# Side-chain changes in an antibody Fv modelled against a DUF5666 protein

## The starting interface

The starting design is an antibody Fv set against a DUF5666 domain-containing protein from an Acidobacteriota bacterium. All structures and binding outcomes described here are computed, and none has been measured.

Target: MTRTLTAALVAVLTAGAAYAHHSYGAYYENQTITIEGTLETIRFANPHVIMTLRTDAQQLYTLEWQNLVQLRHGNVGPTTLKAGDRIVVIGSPPRDPSSHMITLLREISRPSDGWRWRRTTRQ

Starting design: VH: DVQLVESGGGLVQPGGSRKLSCSASGFTISSFNMHWVRQAPEKGLEWVAYIFYIGSIKYYADTVKGRFTISRDDPKNTLFLQMTSLRSEDTAMYYCVRSDIQQTGEVEIFWGQGTTLTVSS VL: DIVMTQATSSVPVTPGESVSISCRSSKSLVGSDGYTGLYWFLQRPGQSPQLLIYRASNRASGVPDRFSGSGSGTAFTLTISRLEAEDVGVYYCMQFGNGQWTFGAGTKLELK

The two are predicted to dock like this:
Amino acid sequence: MTRTLTAALVAVLTAGAAYAHHSYGAYYENQTITIEGTLETIRFANPHVIMTLRTDAQQLYTLEWQNLVQLRHGNVGPTTLKAGDRIVVIGSPPRDPSSHMITLLREISRPSDGWRWRRTTRQ
Amino acid sequence: DVQLVESGGGLVQPGGSRKLSCSASGFTISSFNMHWVRQAPEKGLEWVAYIFYIGSIKYYADTVKGRFTISRDDPKNTLFLQMTSLRSEDTAMYYCVRSDIQQTGEVEIFWGQGTTLTVSS
Amino acid sequence: DIVMTQATSSVPVTPGESVSISCRSSKSLVGSDGYTGLYWFLQRPGQSPQLLIYRASNRASGVPDRFSGSGSGTAFTLTISRLEAEDVGVYYCMQFGNGQWTFGAGTKLELK
């Protein structure tokens, strides 16, 4: 038991760490793009808040935000953004541009009332 | 030590053009929303223009649309108001204004000292 | 277009009294999330405006607690308790929405 499960547990923990970072391996983590569009959907739930954003060119992007604990520390709740909001988002682009998934969001802002969210290291 | 210093006012003839400047110090101008607000002599405040901190998004008051352009030079940390087809009713003190509405709910709005534009023949 | 109305243009005041200033909007300023884009500014004689109240009822940093804002929807009030001489000047309400700022005409407080 301990010999195999311990080795499997160590490999699982090591592989688990690799799998956790695998979701960012599909992205250019040190680069950013800026997209502007109309928020269509928001699912305010763990493990990540997921949004969809439609640009003027009618391209749909999927935005992976933070988890609920992180967002609560930043004063973001389920009604902070809503469908129909025009927003500007800065985040890391995917290595495959056809996936249209953006993660590691740095900033989200709403020009109509000036509201903004910025990722901080103090959260 | 946040400062906003407007300049470029003065006397201009009707139909003329003028470019106002606002030099920012103590902060990076491209990180904040910026506005121009004017106040005619003995009158109230009138919002003129707004440049969102992502500098491609701009809003204008109906009274100035098509005549005024808000812009900024990020390397110089400077906001501009390019004005054309000036009218006597454009005579005012022009304020540069920084706004920030944070996710924490806190709001900061900082005003410059203003520069006076006089449109008169 | 939203119209901001401050019906009273001038109020003579005495230090120590409490005074209220009204502001009304032609449309509700309450967003779907309960957020209200209503602001109050003070312009003292010879000075630039300064923010007093944001989101209808929140004091800006450094603003004394004798200033309070209240109201919702279309009707808003700024109240100054125990008014001080330096509180004289012109008070403006302002809405921020749809990318625009709209000011009221202002209410001047001046010493009797």

Numbering is sequential along each chain. The Fv sits over two target strands and the loop between them, Pro111 to Asp113. Heavy-chain CDR-H2 covers target Val88, Ser109 and Pro111, while CDR-H3 runs along target Gly114 to Arg118. Light-chain CDR-L3 hydrogen-bonds to the backbone of target Ser112, and CDR-L1 rests against target Lys82.

## CDR-H3 and the light-chain loops

The first variant pairs heavy-chain p.Asp100Ala with p.Gly105Ile, and predicted binding is weaker. Alanine cannot keep the aspartate's salt bridge to target Arg116, and isoleucine finds no stable partner where glycine grazed target Asn75. The lost charge pair is a plausible cause, but the changes are not separated.

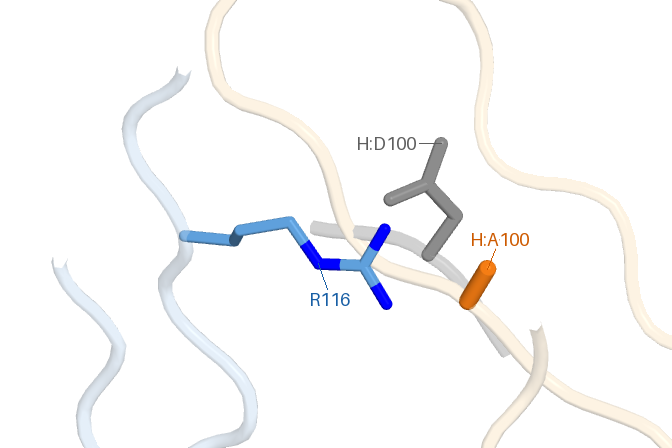
Heavy-chain p.Asp100Ala beside target Arg116, with the old side chain gray, the new one orange and target residues blue. The close-ups each come from a single predicted structure, whose polar contacts are dashed; the description keeps to bonds found in a majority of the models.

Light-chain p.Gly99Met is predicted to destabilize the complex severely. Glycine makes a backbone hydrogen bond with target Ser112, whereas the methionine variant cannot be placed reliably. A long side chain may fit poorly beside this target loop.

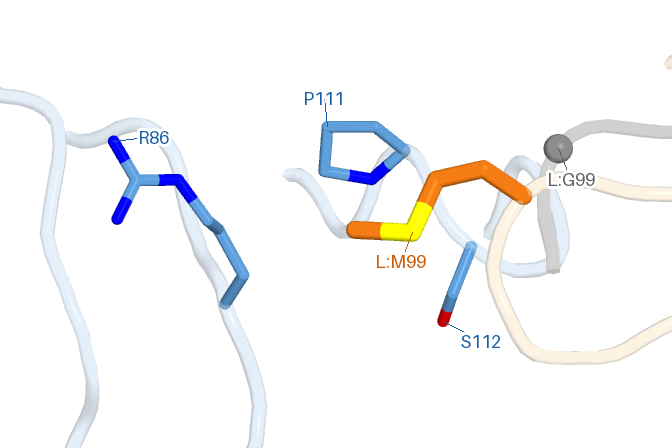
Light-chain p.Gly99Met with target Arg86, Pro111 and Ser112.

With light-chain p.Gly37Ala, predicted binding is essentially unchanged. Neither residue engages the target consistently, and the starting design remains the current lead.

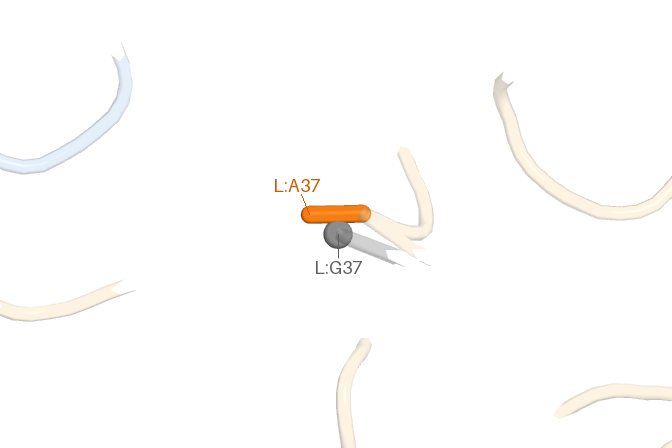
Light-chain p.Gly37Ala, with no target residue near enough to draw.

Light-chain p.Gly99Ser comes out ahead in the prediction and becomes the current lead. The backbone bond to target Ser112 persists, and elsewhere the backbone of heavy-chain Ser31 gains a hydrogen bond to target Arg116. The new serine adds no contact of its own, so local contacts do not explain the gain.

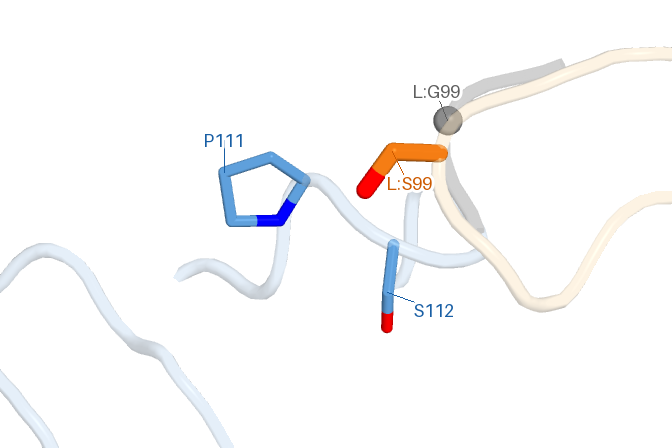
Light-chain p.Gly99Ser next to target Pro111 and Ser112.

## CDR-H2 and the loops around the central contact

Together, heavy-chain p.Tyr53Lys and light-chain p.Phe96Ser are predicted to diminish binding sharply. In the current lead, the tyrosine hydrogen-bonds to target Glu107 and Ser109, and the phenylalanine lies across target Ser112 to Gly114. The variant has no dependable binding geometry, which could reflect the loss of either ring or both.

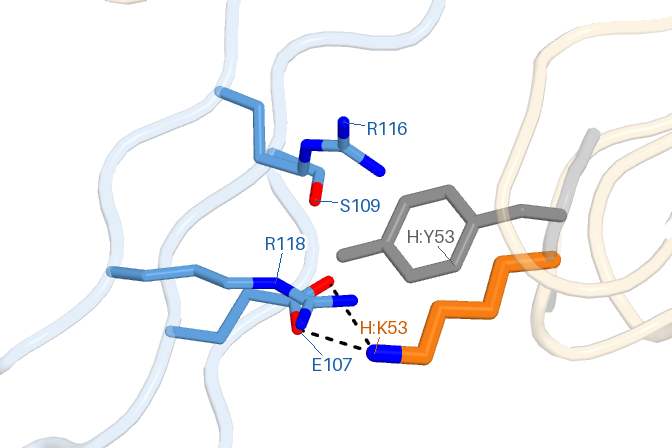
Heavy-chain p.Tyr53Lys among target Glu107, Ser109, Arg116 and Arg118.

Heavy-chain p.Ile54Val comes out level in the prediction and is not kept. Isoleucine rests on target Val88, while the shorter valine only brushes it and target Thr34. This hydrophobic contact appears to contribute little.

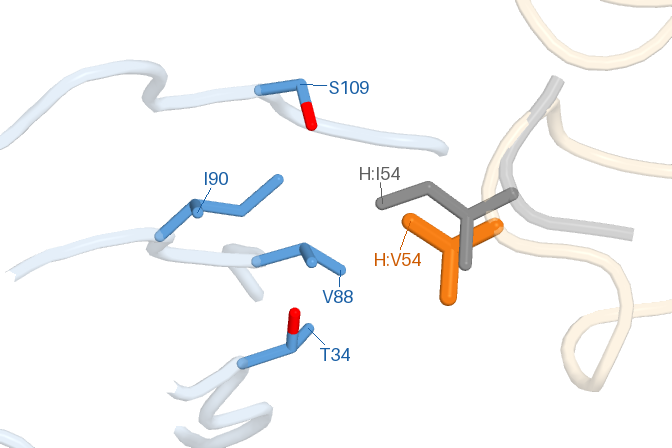
Heavy-chain p.Ile54Val near target Thr34, Val88, Ile90 and Ser109.

A variant carrying heavy-chain p.Glu108Asp and light-chain p.Gly37Ala is expected to be a weaker binder. Neither position holds a target contact before or after. Because the alanine was neutral earlier, an indirect effect of the shorter acid on CDR-H3 is possible, though the contacts offer no explanation.

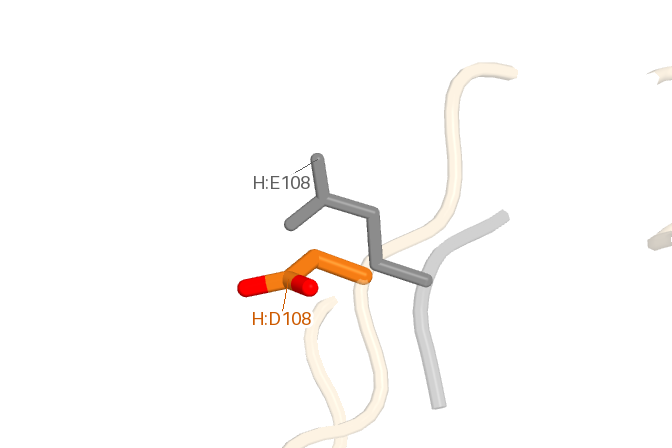
Heavy-chain p.Glu108Asp, with no target residue within drawing range.

Predicted binding is much weaker with heavy-chain p.Tyr53Trp. Tryptophan keeps a hydrogen bond to target Ser109 and spreads onto target Ile90 and Arg116, but loses the bond to target Glu107. The broader ring apparently cannot make up for the way tyrosine and its hydroxyl fit this polar site.

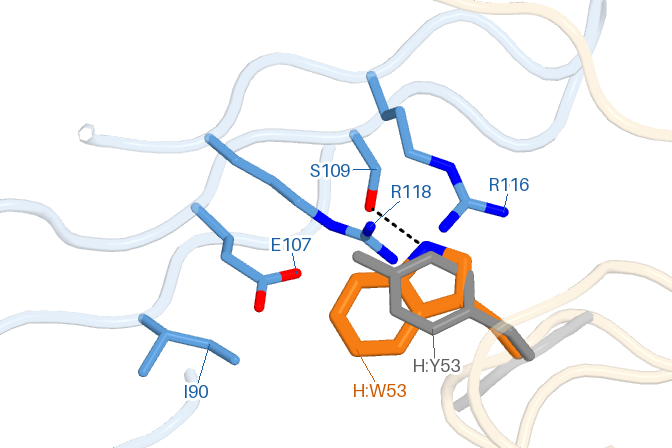
Heavy-chain p.Tyr53Trp with target Ile90, Glu107, Ser109 and Arg116.

Light-chain p.Ser99Arg falls far behind in the prediction. Arginine retains the backbone bond to target Ser112 and also leans against that residue, so no lost contact accounts for the result. Taken with the methionine variant, it suggests that this position suits only small side chains.

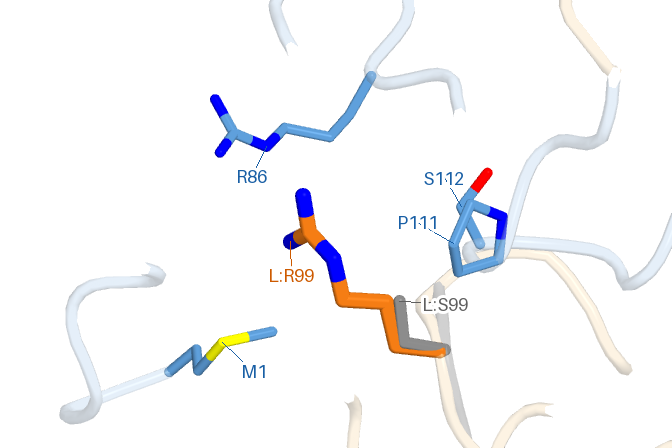
Light-chain p.Ser99Arg near target Arg86, Pro111 and Ser112, with the old binder overlaid on the new pose.

Combining heavy-chain p.Tyr59Ile and p.Ile101Ser is predicted to destabilize the complex greatly. The original residues cover target Pro111 and Gly114, respectively, and no reliable pose emerges without them. Reduced nonpolar contact may be responsible, but neither change can be singled out.

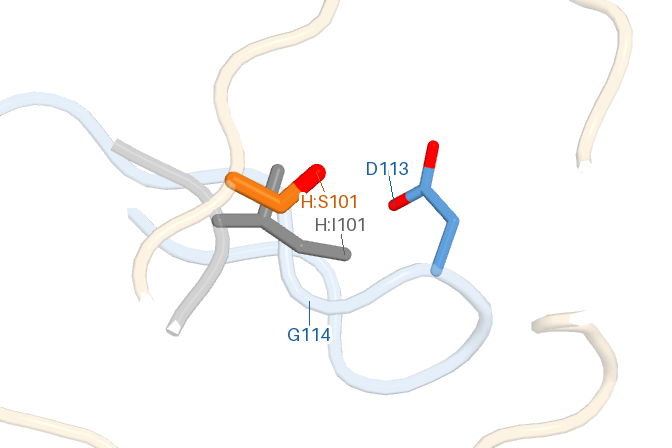
Heavy-chain p.Ile101Ser beside target Asp113 and Gly114.

## CDR-L1 and the contacts along the target strands

Heavy-chain p.Ile101Val with light-chain p.Gly31Arg is predicted to boost binding, and both enter the current lead. Valine touches target Trp115 as well as Gly114. Where glycine had no lasting contact, arginine forms a salt bridge with target Asp85, hydrogen-bonds to the backbone of target Thr80 and lies against target Arg110. These gains seem to outweigh repulsion from target Lys82 and Arg110, although this variant cannot divide the credit.

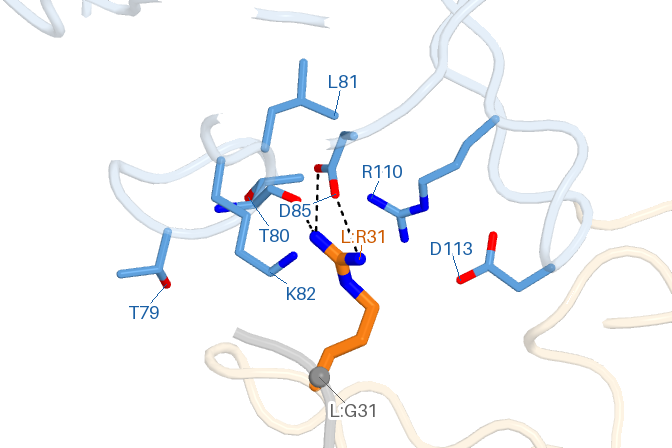
Light-chain p.Gly31Arg among target Thr80, Lys82, Asp85 and Arg110.

Heavy-chain p.Phe52Tyr gives weaker predicted binding. Tyrosine adds hydrogen bonds to target Ser109 and the backbone of target Arg110, but the ring leaves target Val88, and heavy-chain contacts with target Arg116 rearrange. Burying a hydroxyl here may cost more than its bonds return.

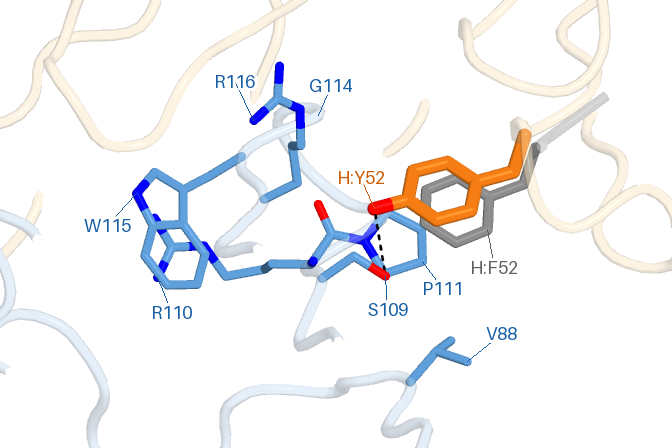
Heavy-chain p.Phe52Tyr with target Val88, Ser109, Arg110 and Pro111.

The heavy-chain p.Gln103Ser variant is expected to be a stronger binder and takes over as the current lead. Glutamine contacts target Trp117 and the backbone of target Arg118. Serine sits against target Trp115 and Trp117, bonds to the backbone of target Gly74, and uses its own backbone to bond with target Asn75 and Arg116. Heavy-chain Val101 also gains a backbone bond to target Arg116, suggesting that the smaller residue lets CDR-H3 pair more closely with the strand.

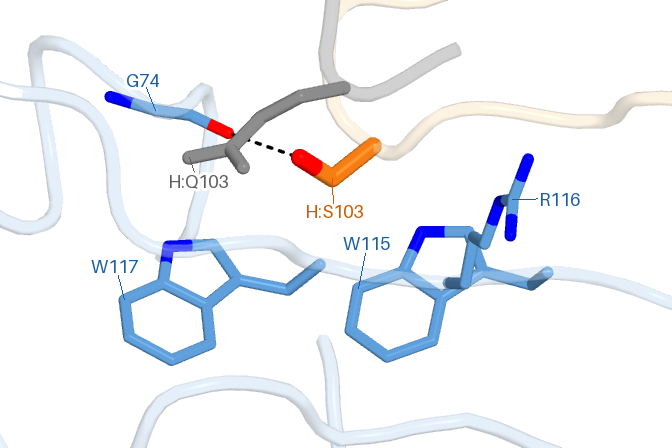
Heavy-chain p.Gln103Ser with target Gly74, Trp115, Arg116 and Trp117, the old binder overlaid on the new pose.

Light-chain p.Gly97Leu is predicted to diminish binding greatly. Both residues only skim target Ser112 and Asp113, but surrounding contacts shift. Light-chain Arg31 gains a salt bridge to target Asp113, while light-chain Tyr35 leaves that residue, light-chain Ser32 loses its bond to target Thr79, and heavy-chain Tyr50 no longer presses on target Pro111. Leucine may distort a loop shape that glycine permits.

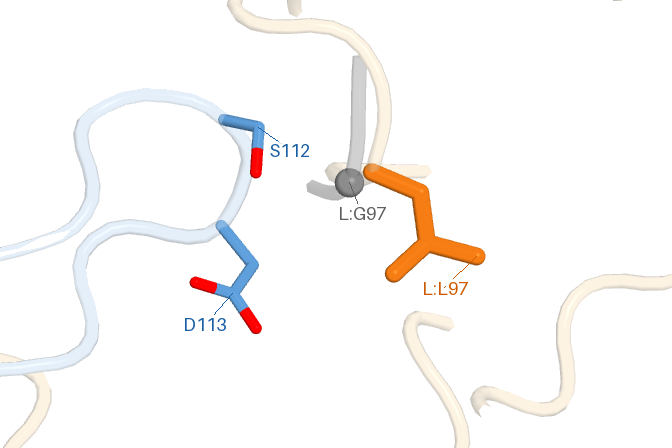
Light-chain p.Gly97Leu beside target Ser112 and Asp113.

Light-chain p.Arg31Ser comes out behind in the prediction. The short serine keeps none of the contacts with target Thr80, Asp85 or Arg110, which supports a contribution from the arginine itself.

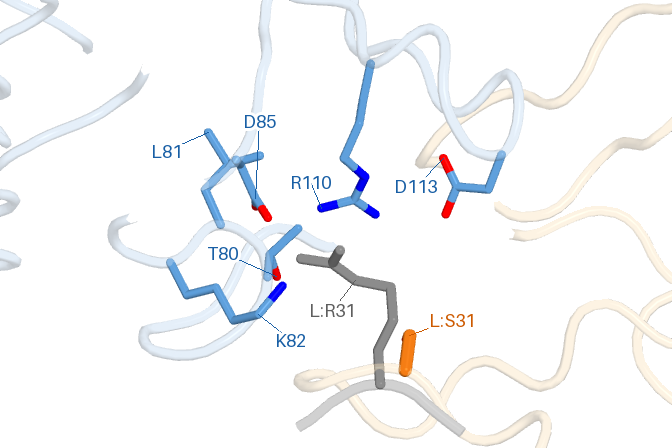
Light-chain p.Arg31Ser near target Thr80, Lys82, Asp85 and Arg110.

With heavy-chain p.Ser103Lys, the Fv is expected to be a far weaker binder. Lysine gives up the serine's hydrogen bonds and lies against target Arg118 and Thr120, while heavy-chain Val101 loses its hold on target Gly114 and Trp115. A long, positive side chain probably displaces the loop from this arginine-rich stretch.

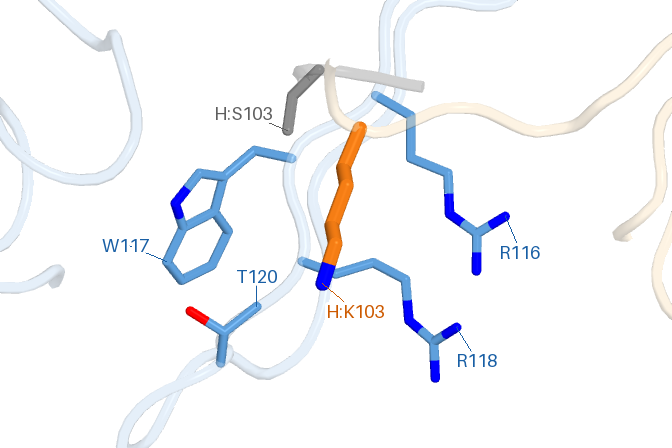
Heavy-chain p.Ser103Lys with target Arg116, Trp117, Arg118 and Thr120, the old binder overlaid on the new pose.

Light-chain p.Arg31Tyr and p.Ser99Gly together are predicted to destabilize the complex. Tyrosine hydrogen-bonds to target Asp85 and Arg110 but cannot form a salt bridge. Glycine keeps the backbone bond to target Ser112 yet reverses an earlier favorable change, so either could contribute.

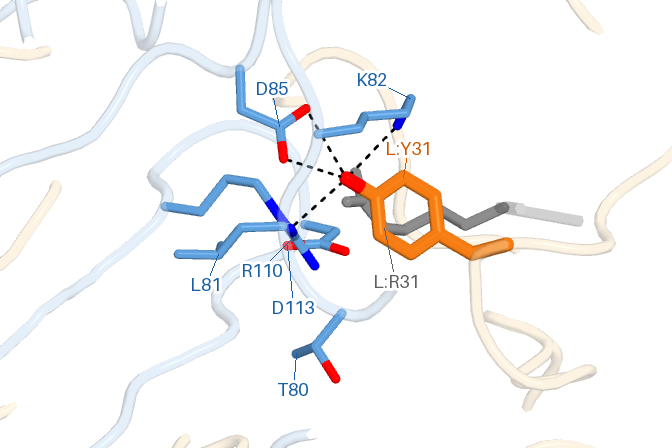
Light-chain p.Arg31Tyr among target Thr80, Lys82, Asp85 and Arg110.

## The complete interface

The best design overall carries heavy-chain p.Ile101Val and p.Gln103Ser with light-chain p.Gly31Arg and p.Gly99Ser. Its predicted binding is much stronger than that of the starting design, and its interface is modelled with confidence.

Final design: VH: DVQLVESGGGLVQPGGSRKLSCSASGFTISSFNMHWVRQAPEKGLEWVAYIFYIGSIKYYADTVKGRFTISRDDPKNTLFLQMTSLRSEDTAMYYCVRSDVQSTGEVEIFWGQGTTLTVSS VL: DIVMTQATSSVPVTPGESVSISCRSSKSLVRSDGYTGLYWFLQRPGQSPQLLIYRASNRASGVPDRFSGSGSGTAFTLTISRLEAEDVGVYYCMQFGNSQWTFGAGTKLELK

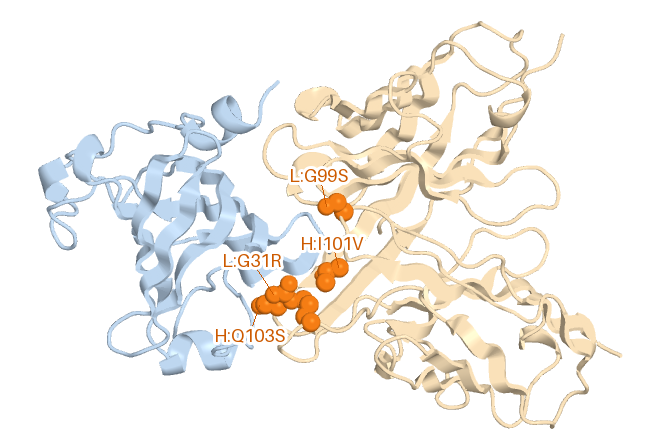
The final complex, with the target pale blue, the binder pale orange and side chains that differ from the start as orange spheres.

The predictions favor a binder that follows the target backbone from Ser112 to Arg116 with compact residues: serine at heavy-chain 103 and light-chain 99, glycine at light-chain 97, and a branched hydrophobic residue such as valine at heavy-chain 101. Beside these, they favor heavy-chain Phe52 over target Val88 and Pro111, heavy-chain Tyr53 at target Glu107, and light-chain Arg31 reaching target Asp85. Heavy-chain Asp100 and Tyr59 and light-chain Phe96 also appear worth keeping, though that evidence comes only from paired changes.

Added bulk is the main thing to avoid, since it sharply weakens predicted binding at light-chain 97 and 99 and heavy-chain 53 and 103. Extra hydrogen bonds are no guarantee either, as tyrosine at heavy-chain 52 adds them and still comes out behind in the prediction.